The target is U6 snRNA-associated Sm-like protein LSm6.

Target sequence: MSLRKQTPSDFLKQIGRPVVVKLNSGVDYRGVLACLDGYMNIALEQTEEYVNGQLKNKYGDAFIRGNNVLYISTQKRRM

Starting antibody Fv, numbered sequentially along each chain: VH: QVQLVQSGAEVKKPGASVKVSCKASGYTFTDLIIHWVRQAPGQGLEWMGYIVLESGLTKYNEKFRGKATMTSDTSASTAYMELSSLRSDDTAVYYCARWEKNLTGNGYWGQGTTVTVSS VL: DIVMTQSPSTLSASVGDRVTITCKASQDVTDNLAWYQQKPGKAPKLLISDGTTLQSGVPSRFSGSGSGTEFTLTISSLQPDDFATYFCQQNHTSPRTFGQGTKLEIK

Co-folded model of the target and the binder:
């Protein structure tokens, strides 16, 4: 991670909008940000799981534990 | 087998509160998403919101914000819904249902809890 | 909110008939549409997810079709056990919304 760790307040205005959630494992989750908390626990809707750019699963509603989150992006993955 | 067992029927007076429970069992995975749905007598189904059981994250149908409060007890694998300031038009059957991520729908439903509000 | 409109509201049919129920969404819901069966005094039972996917344990006479804004539930040969109320539900956008229901009465 480069210069600044993301915080939940960075994404409050993105609730209801498409996001990409990059996990520490390297897996990407794409979906609509439904809610998050102060620990970066995240609920997504319309969720798809991507591994190495390939769609692997569709989940609809999904929960992502904050300790597994590397970062959240609103358009493209950023490091 | 996955089961959702809800608390028993309640009869309440206007102005009271009620707390409905939904215990999940028969599974080995975490991060359950529990949806709440109500059905007034002779009426259709109305989605109230969901709660992520282990984190307590919630999403409400704005129609029920302020009326319904969803909580969870992770150690008991139980979701709760409290209805406050009950009115006669809160009379309904309240269902909990588990979101099935591989099915993208609510595959398992509790038996329902009838809440009757009358004076 | 996305309004889900089912037709007909009540349907009477005989054992052996082919029955169709239609669900129309006020906005595009992609394939995020579920069909439920509910018998009196019982919780809803999921029949079809993602518009077309038949759930385990559901008889093969049930099928779903459609995407976007129009969806159909079909029972190819109606059986006595199929007397129930049927609901569609969109799971595309919160708040999630149900159709008003279709009561299937067997003659």

All structures and effects on binding here are computational predictions rather than measurements.

## Round 1

Q: Heavy Ile33 rests against target Asp61 and Ala62, and light Arg96 forms salt bridges with target Glu45 and Asp61. Would heavy Ile33Leu with light Arg96Ser disrupt binding?

A: Yes, predicted binding is severely disrupted, and the antibody cannot be placed reliably. Serine cannot balance the two acids, a likely cause, though the leucine may contribute.

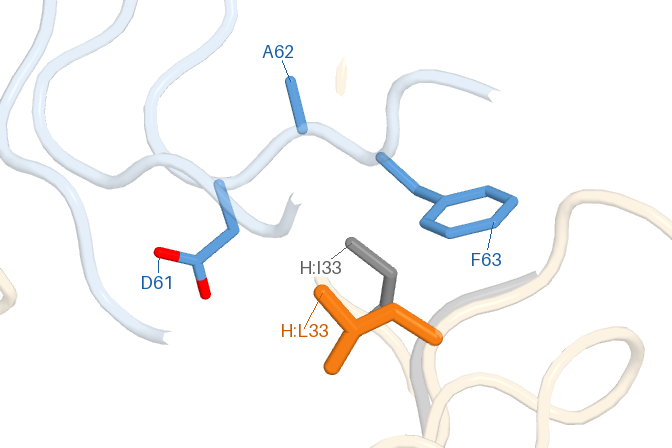
Heavy Ile33Leu overlaid on the parent's pose, with the old side chain gray, the new one orange, and target Asp61, Ala62 and Phe63 blue. Each close-up shows one of several predicted models, with close polar atoms joined by dashes; some don't hold up in repeat predictions, and the text doesn't count them.

## Round 2

Q: Heavy Tyr50 hydrogen-bonds to target Glu45. Heavy Trp99 lies against target Gly60 and Asp61, bonding to the backbone of Tyr59 and Asp61. Where does heavy Tyr50Asn with heavy Trp99Leu land relative to the parent sequence?

A: Far below it in predicted binding, with no dependable pose. Asparagine probably falls short of the acid, and leucine's side chain cannot hydrogen-bond; either loss could be responsible.

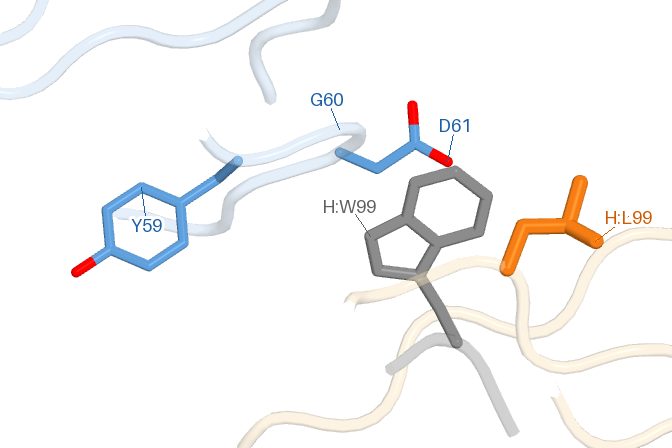
Heavy Trp99Leu beside target Tyr59, Gly60 and Asp61.

## Round 3

Q: Heavy Thr104 touches target Tyr59. Should heavy Thr104Arg be avoided?

A: No, it boosts predicted binding and joins the parent sequence. Arginine lies against both target Tyr59 and Lys58, so its longer reach apparently outweighs repulsion from the lysine.

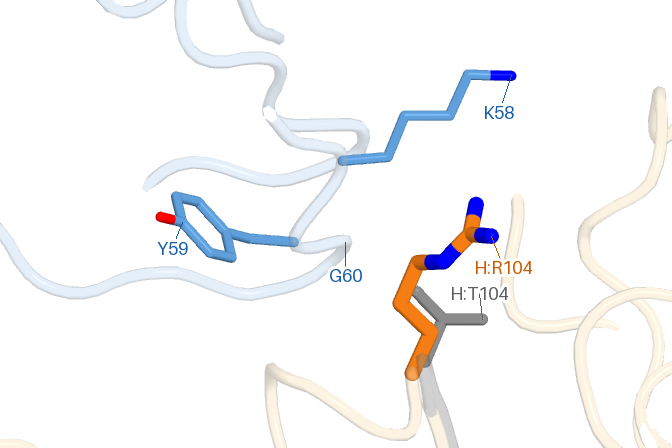
Heavy Thr104Arg beside target Lys58, Tyr59 and Gly60.

## Round 4

Q: Heavy Val52 contacts target Phe63, and heavy Arg104 contacts target Lys58 and Tyr59. Would heavy Val52Leu with heavy Arg104Lys disrupt binding?

A: Yes, modelled binding weakens. Leucine adds target Ala43, but lysine keeps only Tyr59, and heavy Ile33 and Ser55 lose packing contacts. The bulkier leucine may displace its neighbours, although neither mutation is tested alone.

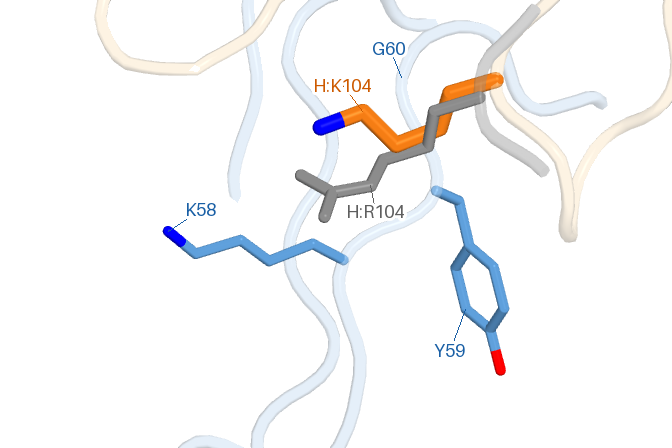
Heavy Arg104Lys beside target Lys58, Tyr59 and Gly60.

## Round 5

Q: Heavy Lys101 leans on target Tyr59. Where does heavy Lys101Pro land relative to the parent sequence?

A: Below it in the prediction. Proline still touches Tyr59, and heavy Arg104 gains target Gly60, so the contacts do not explain the drop. Lost charge or a constrained CDR-H3 backbone might.

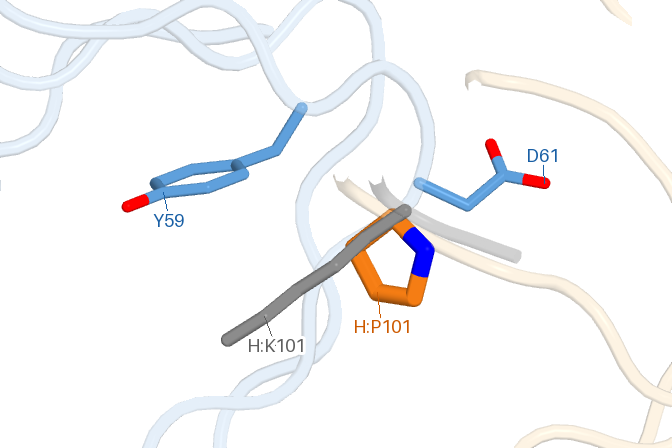
Heavy Lys101Pro near target Tyr59 and Asp61.

## Round 6

Q: Heavy Thr30 touches and hydrogen-bonds to target Arg65. Should heavy Thr30Glu be avoided?

A: Not necessarily; it is predicted to be neutral, though it is not kept. Glutamate finds no lasting contact, while heavy Arg104 gains target Gly60. The threonine's bond seems dispensable.

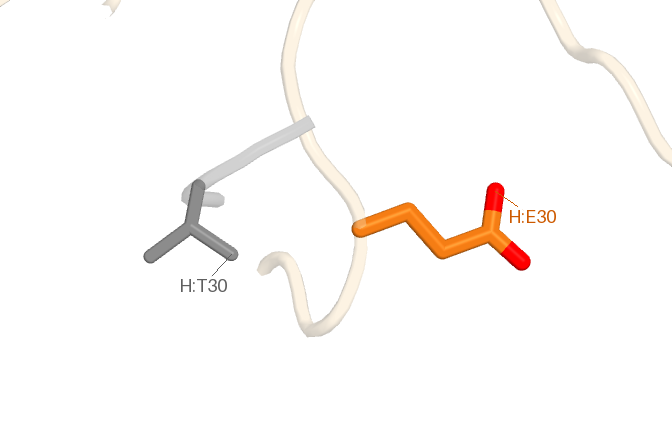
Heavy Thr30Glu with the parent overlaid on the new pose and no target residue near enough to draw.

## Round 7

Q: Heavy Trp99 covers target Gly60 and Asp61, bonding to the latter's backbone, and light Ser94 hydrogen-bonds to target Glu45. Would heavy Trp99Lys with light Ser94Tyr disrupt binding?

A: Yes, computed binding falls sharply, and no reliable pose emerges. Lysine lacks tryptophan's broad, flat surface, and tyrosine may crowd the space serine occupies.

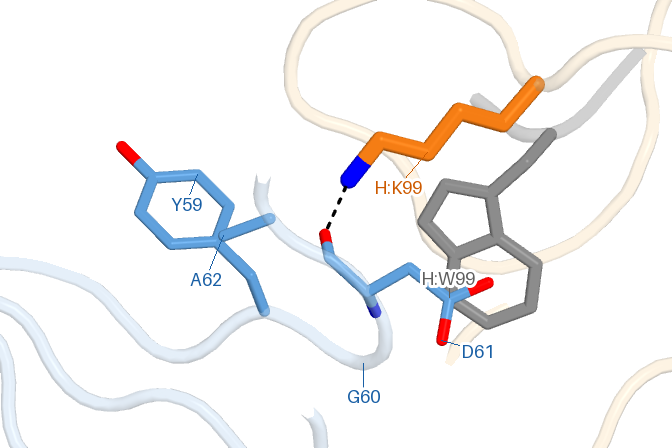
Heavy Trp99Lys near target Tyr59, Gly60, Asp61 and Ala62.

## Round 8

Q: Heavy Asp31 grazes target Phe63, while heavy Trp99 holds target Gly60 and Asp61. Where does heavy Asp31Val with heavy Trp99Val land relative to the parent sequence?

A: Below it in predicted binding. Heavy Val31 settles against Phe63 and heavy Arg104 gains Gly60, but heavy Val99 hardly reaches Asp61. Heavy Ser55 and Lys101 also lose target Asn41 and Tyr59, respectively. Removing the large ring probably costs more than the new packing repays.

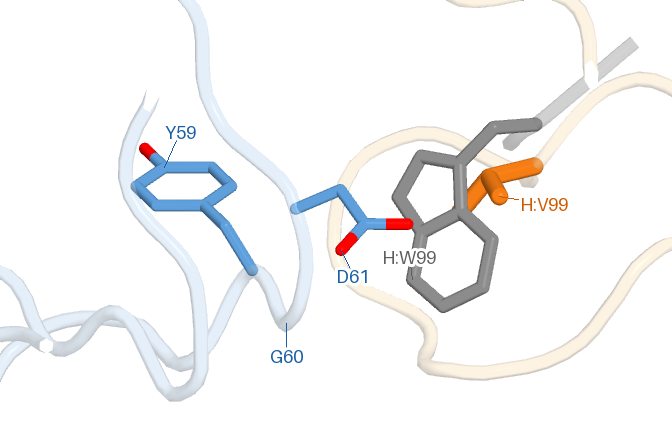
Heavy Trp99Val beside target Tyr59, Gly60 and Asp61.

## Round 9

Q: Heavy Lys101 contacts target Tyr59, and light Ser94 bonds to target Glu45. Should heavy Lys101Gln with light Ser94Lys be avoided?

A: Yes, predicted binding drops steeply, leaving no trustworthy pose. Both pairs that enlarge light Ser94 fare badly, suggesting limited room, but the lost heavy-chain charge could also matter here.

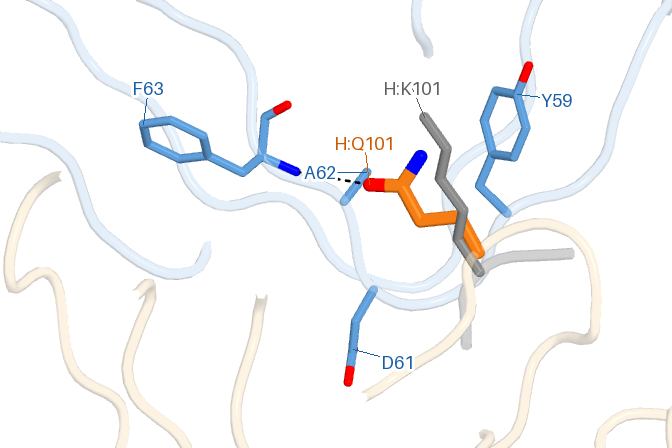
Heavy Lys101Gln near target Tyr59, Asp61, Ala62 and Phe63.

## Round 10

Q: Light Asn32 has no consistent target contact, while light His92 meets target Gln46 through packing and a backbone hydrogen bond. Would light Asn32Asp with light His92Arg disrupt binding?

A: No, the pair enhances predicted binding, and both enter the parent sequence. Arginine keeps those contacts and adds another hydrogen bond to Gln46, while heavy Arg104 gains target Gly60. The added bond plausibly helps, though the aspartate, still without a steady partner, could act indirectly.

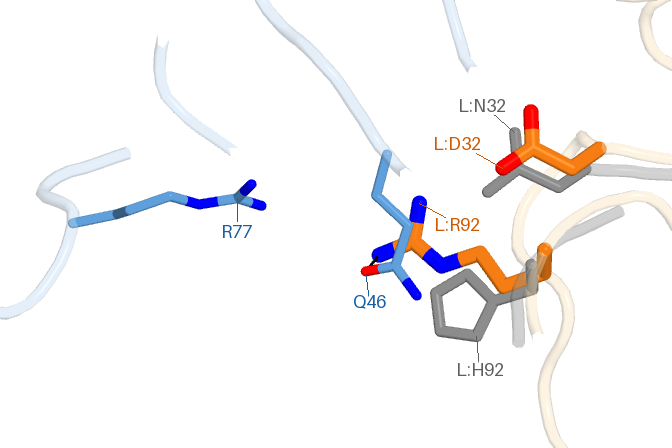
Light His92Arg and Asn32Asp with target Gln46 and Arg77.

## Round 11

Q: Heavy Tyr50 bonds to target Glu45, and heavy Ser55 sits against target Asn41 and Phe63. Where does heavy Tyr50Lys with heavy Ser55Glu land relative to the parent sequence?

A: Far below it in modelled binding. Lysine nevertheless forms salt bridges with target Glu45 and Asp61, and glutamate with target Arg65, while heavy Glu54 loses its packing against Phe63 and Arg65. Burying new charges may cost more than the bridges return.

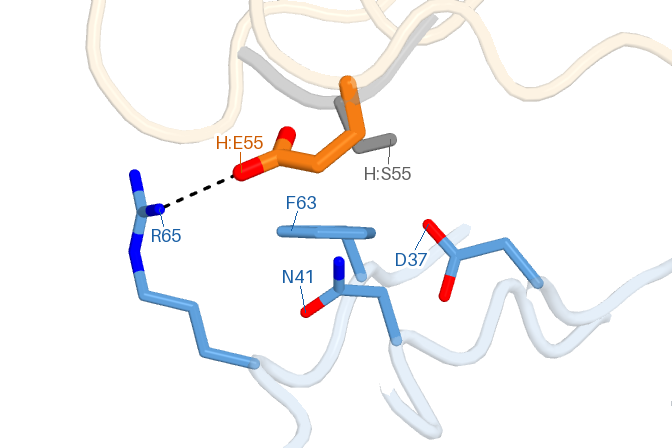
Heavy Ser55Glu among target Asp37, Asn41, Phe63 and Arg65.

## Round 12

Q: Heavy Asp31 now forms a salt bridge with target Arg65, and heavy Trp99 still holds target Gly60 and Asp61. Should heavy Asp31Val with heavy Trp99Met be avoided?

A: Yes, expected binding drops greatly. Valine trades the bridge for contact with target Phe63, methionine finds no stable partner, and heavy Glu54 and Ser55 lose packing. Hydrophobicity alone seems unable to replace tryptophan, though the lost bridge may share the blame.

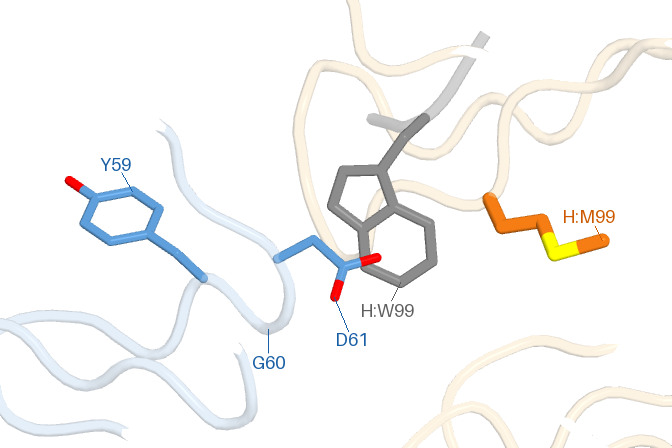
Heavy Trp99Met near target Tyr59, Gly60 and Asp61.

## Round 13

Q: Heavy Ser55 touches target Asn41 and Phe63, and heavy Lys101 touches target Tyr59. Would heavy Ser55Ala with heavy Lys101Arg disrupt binding?

A: No, predicted binding improves, and both mutations carry forward. Those contacts persist, and arginine adds a hydrogen bond to target Tyr29. The gain may reflect arginine's reach, alanine's nonpolar fit against Phe63, or both.

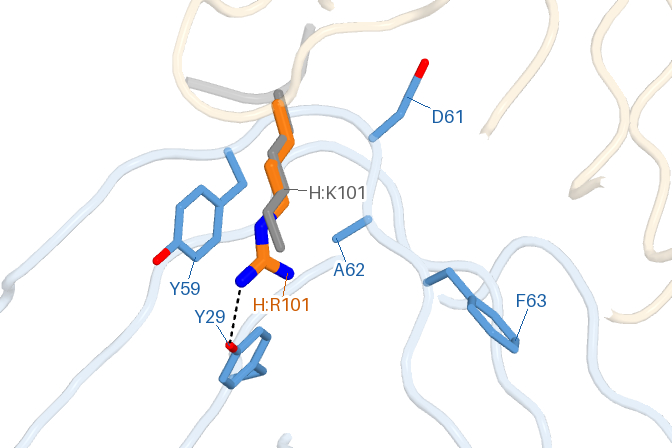
Heavy Lys101Arg with target Tyr29, Tyr59, Asp61, Ala62 and Phe63.

## Round 14

Q: Heavy Thr30 now only brushes target Arg65, as light Thr93 does target Gln46. Where does heavy Thr30Asp with light Thr93Lys land relative to the parent sequence?

A: On par in the prediction, so neither is kept. Aspartate forms a salt bridge with Arg65, while lysine's contact with Gln46 remains marginal.

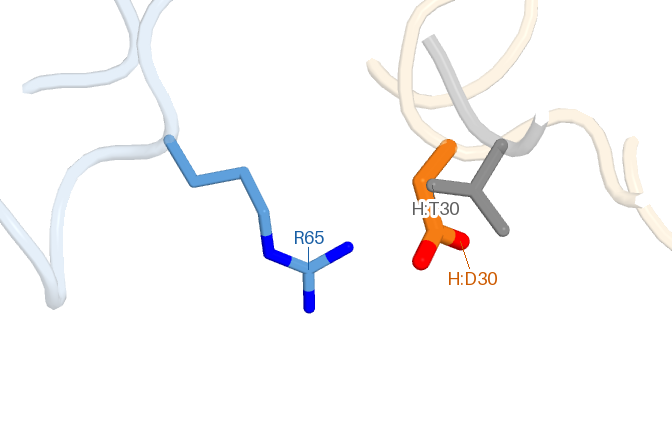
Heavy Thr30Asp beside target Arg65.

## Round 15

Q: Heavy Thr30 still skims target Arg65. Should heavy Thr30Asp alone be avoided?

A: Not necessarily; its computed effect is neutral, and the parent sequence stands. The salt bridge forms again, perhaps adding little because heavy Asp31 and Glu54 already pair with that arginine.

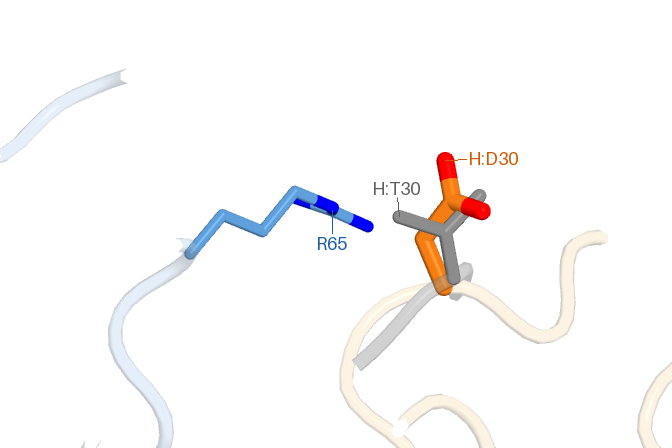
Heavy Thr30Asp with target Arg65.

## What LSm6 favors

The best design combines heavy Ser55Ala, Lys101Arg and Thr104Arg with light Asn32Asp and His92Arg. Its interface is confidently modelled, and its predicted binding is far better than the starting antibody's.

Final sequence: VH: QVQLVQSGAEVKKPGASVKVSCKASGYTFTDLIIHWVRQAPGQGLEWMGYIVLEAGLTKYNEKFRGKATMTSDTSASTAYMELSSLRSDDTAVYYCARWERNLRGNGYWGQGTTVTVSS VL: DIVMTQSPSTLSASVGDRVTITCKASQDVTDDLAWYQQKPGKAPKLLISDGTTLQSGVPSRFSGSGSGTEFTLTISSLQPDDFATYFCQQNRTSPRTFGQGTKLEIK

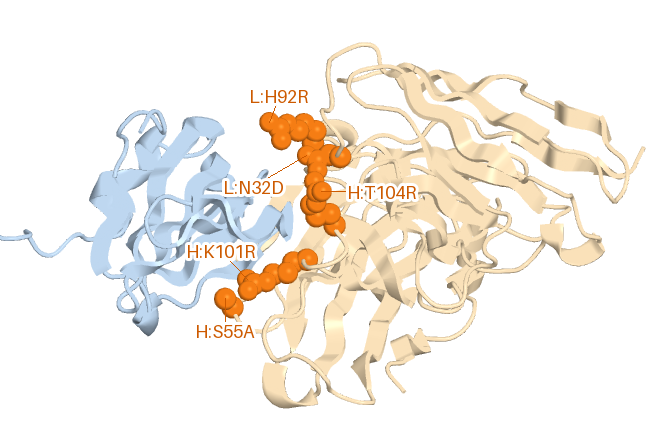
The final complex, with the target pale blue, the antibody pale orange and the mutated side chains as orange spheres.

The predictions favor keeping the hydrogen-bond donors around target Glu45 and Asp61: heavy His35, Tyr50 and Trp99, and positively charged light Arg96. Every variant replacing one of the last three fares worse, although each carries a second mutation.

Nearby, they favor nonpolar packing, with heavy Ile33 against target Ala62, compact heavy Val52 and Ala55 against target Phe63, and heavy Leu57, never varied, across a patch including target Leu36 and Ile42. Arginines appear well suited to heavy 101 and 104, around target Tyr59, and to light 92, at target Gln46. Acidic heavy Asp31 and Glu54 complement target Arg65, and light Asp31 complements target Lys58.

The predictions disfavor proline at heavy 101 and, on the evidence of paired mutations, bulky residues at light 94 or new charges at heavy 50 and 55. An extra acid at heavy 30 brings no predicted gain, so a new salt bridge alone is a poor guide to a better design.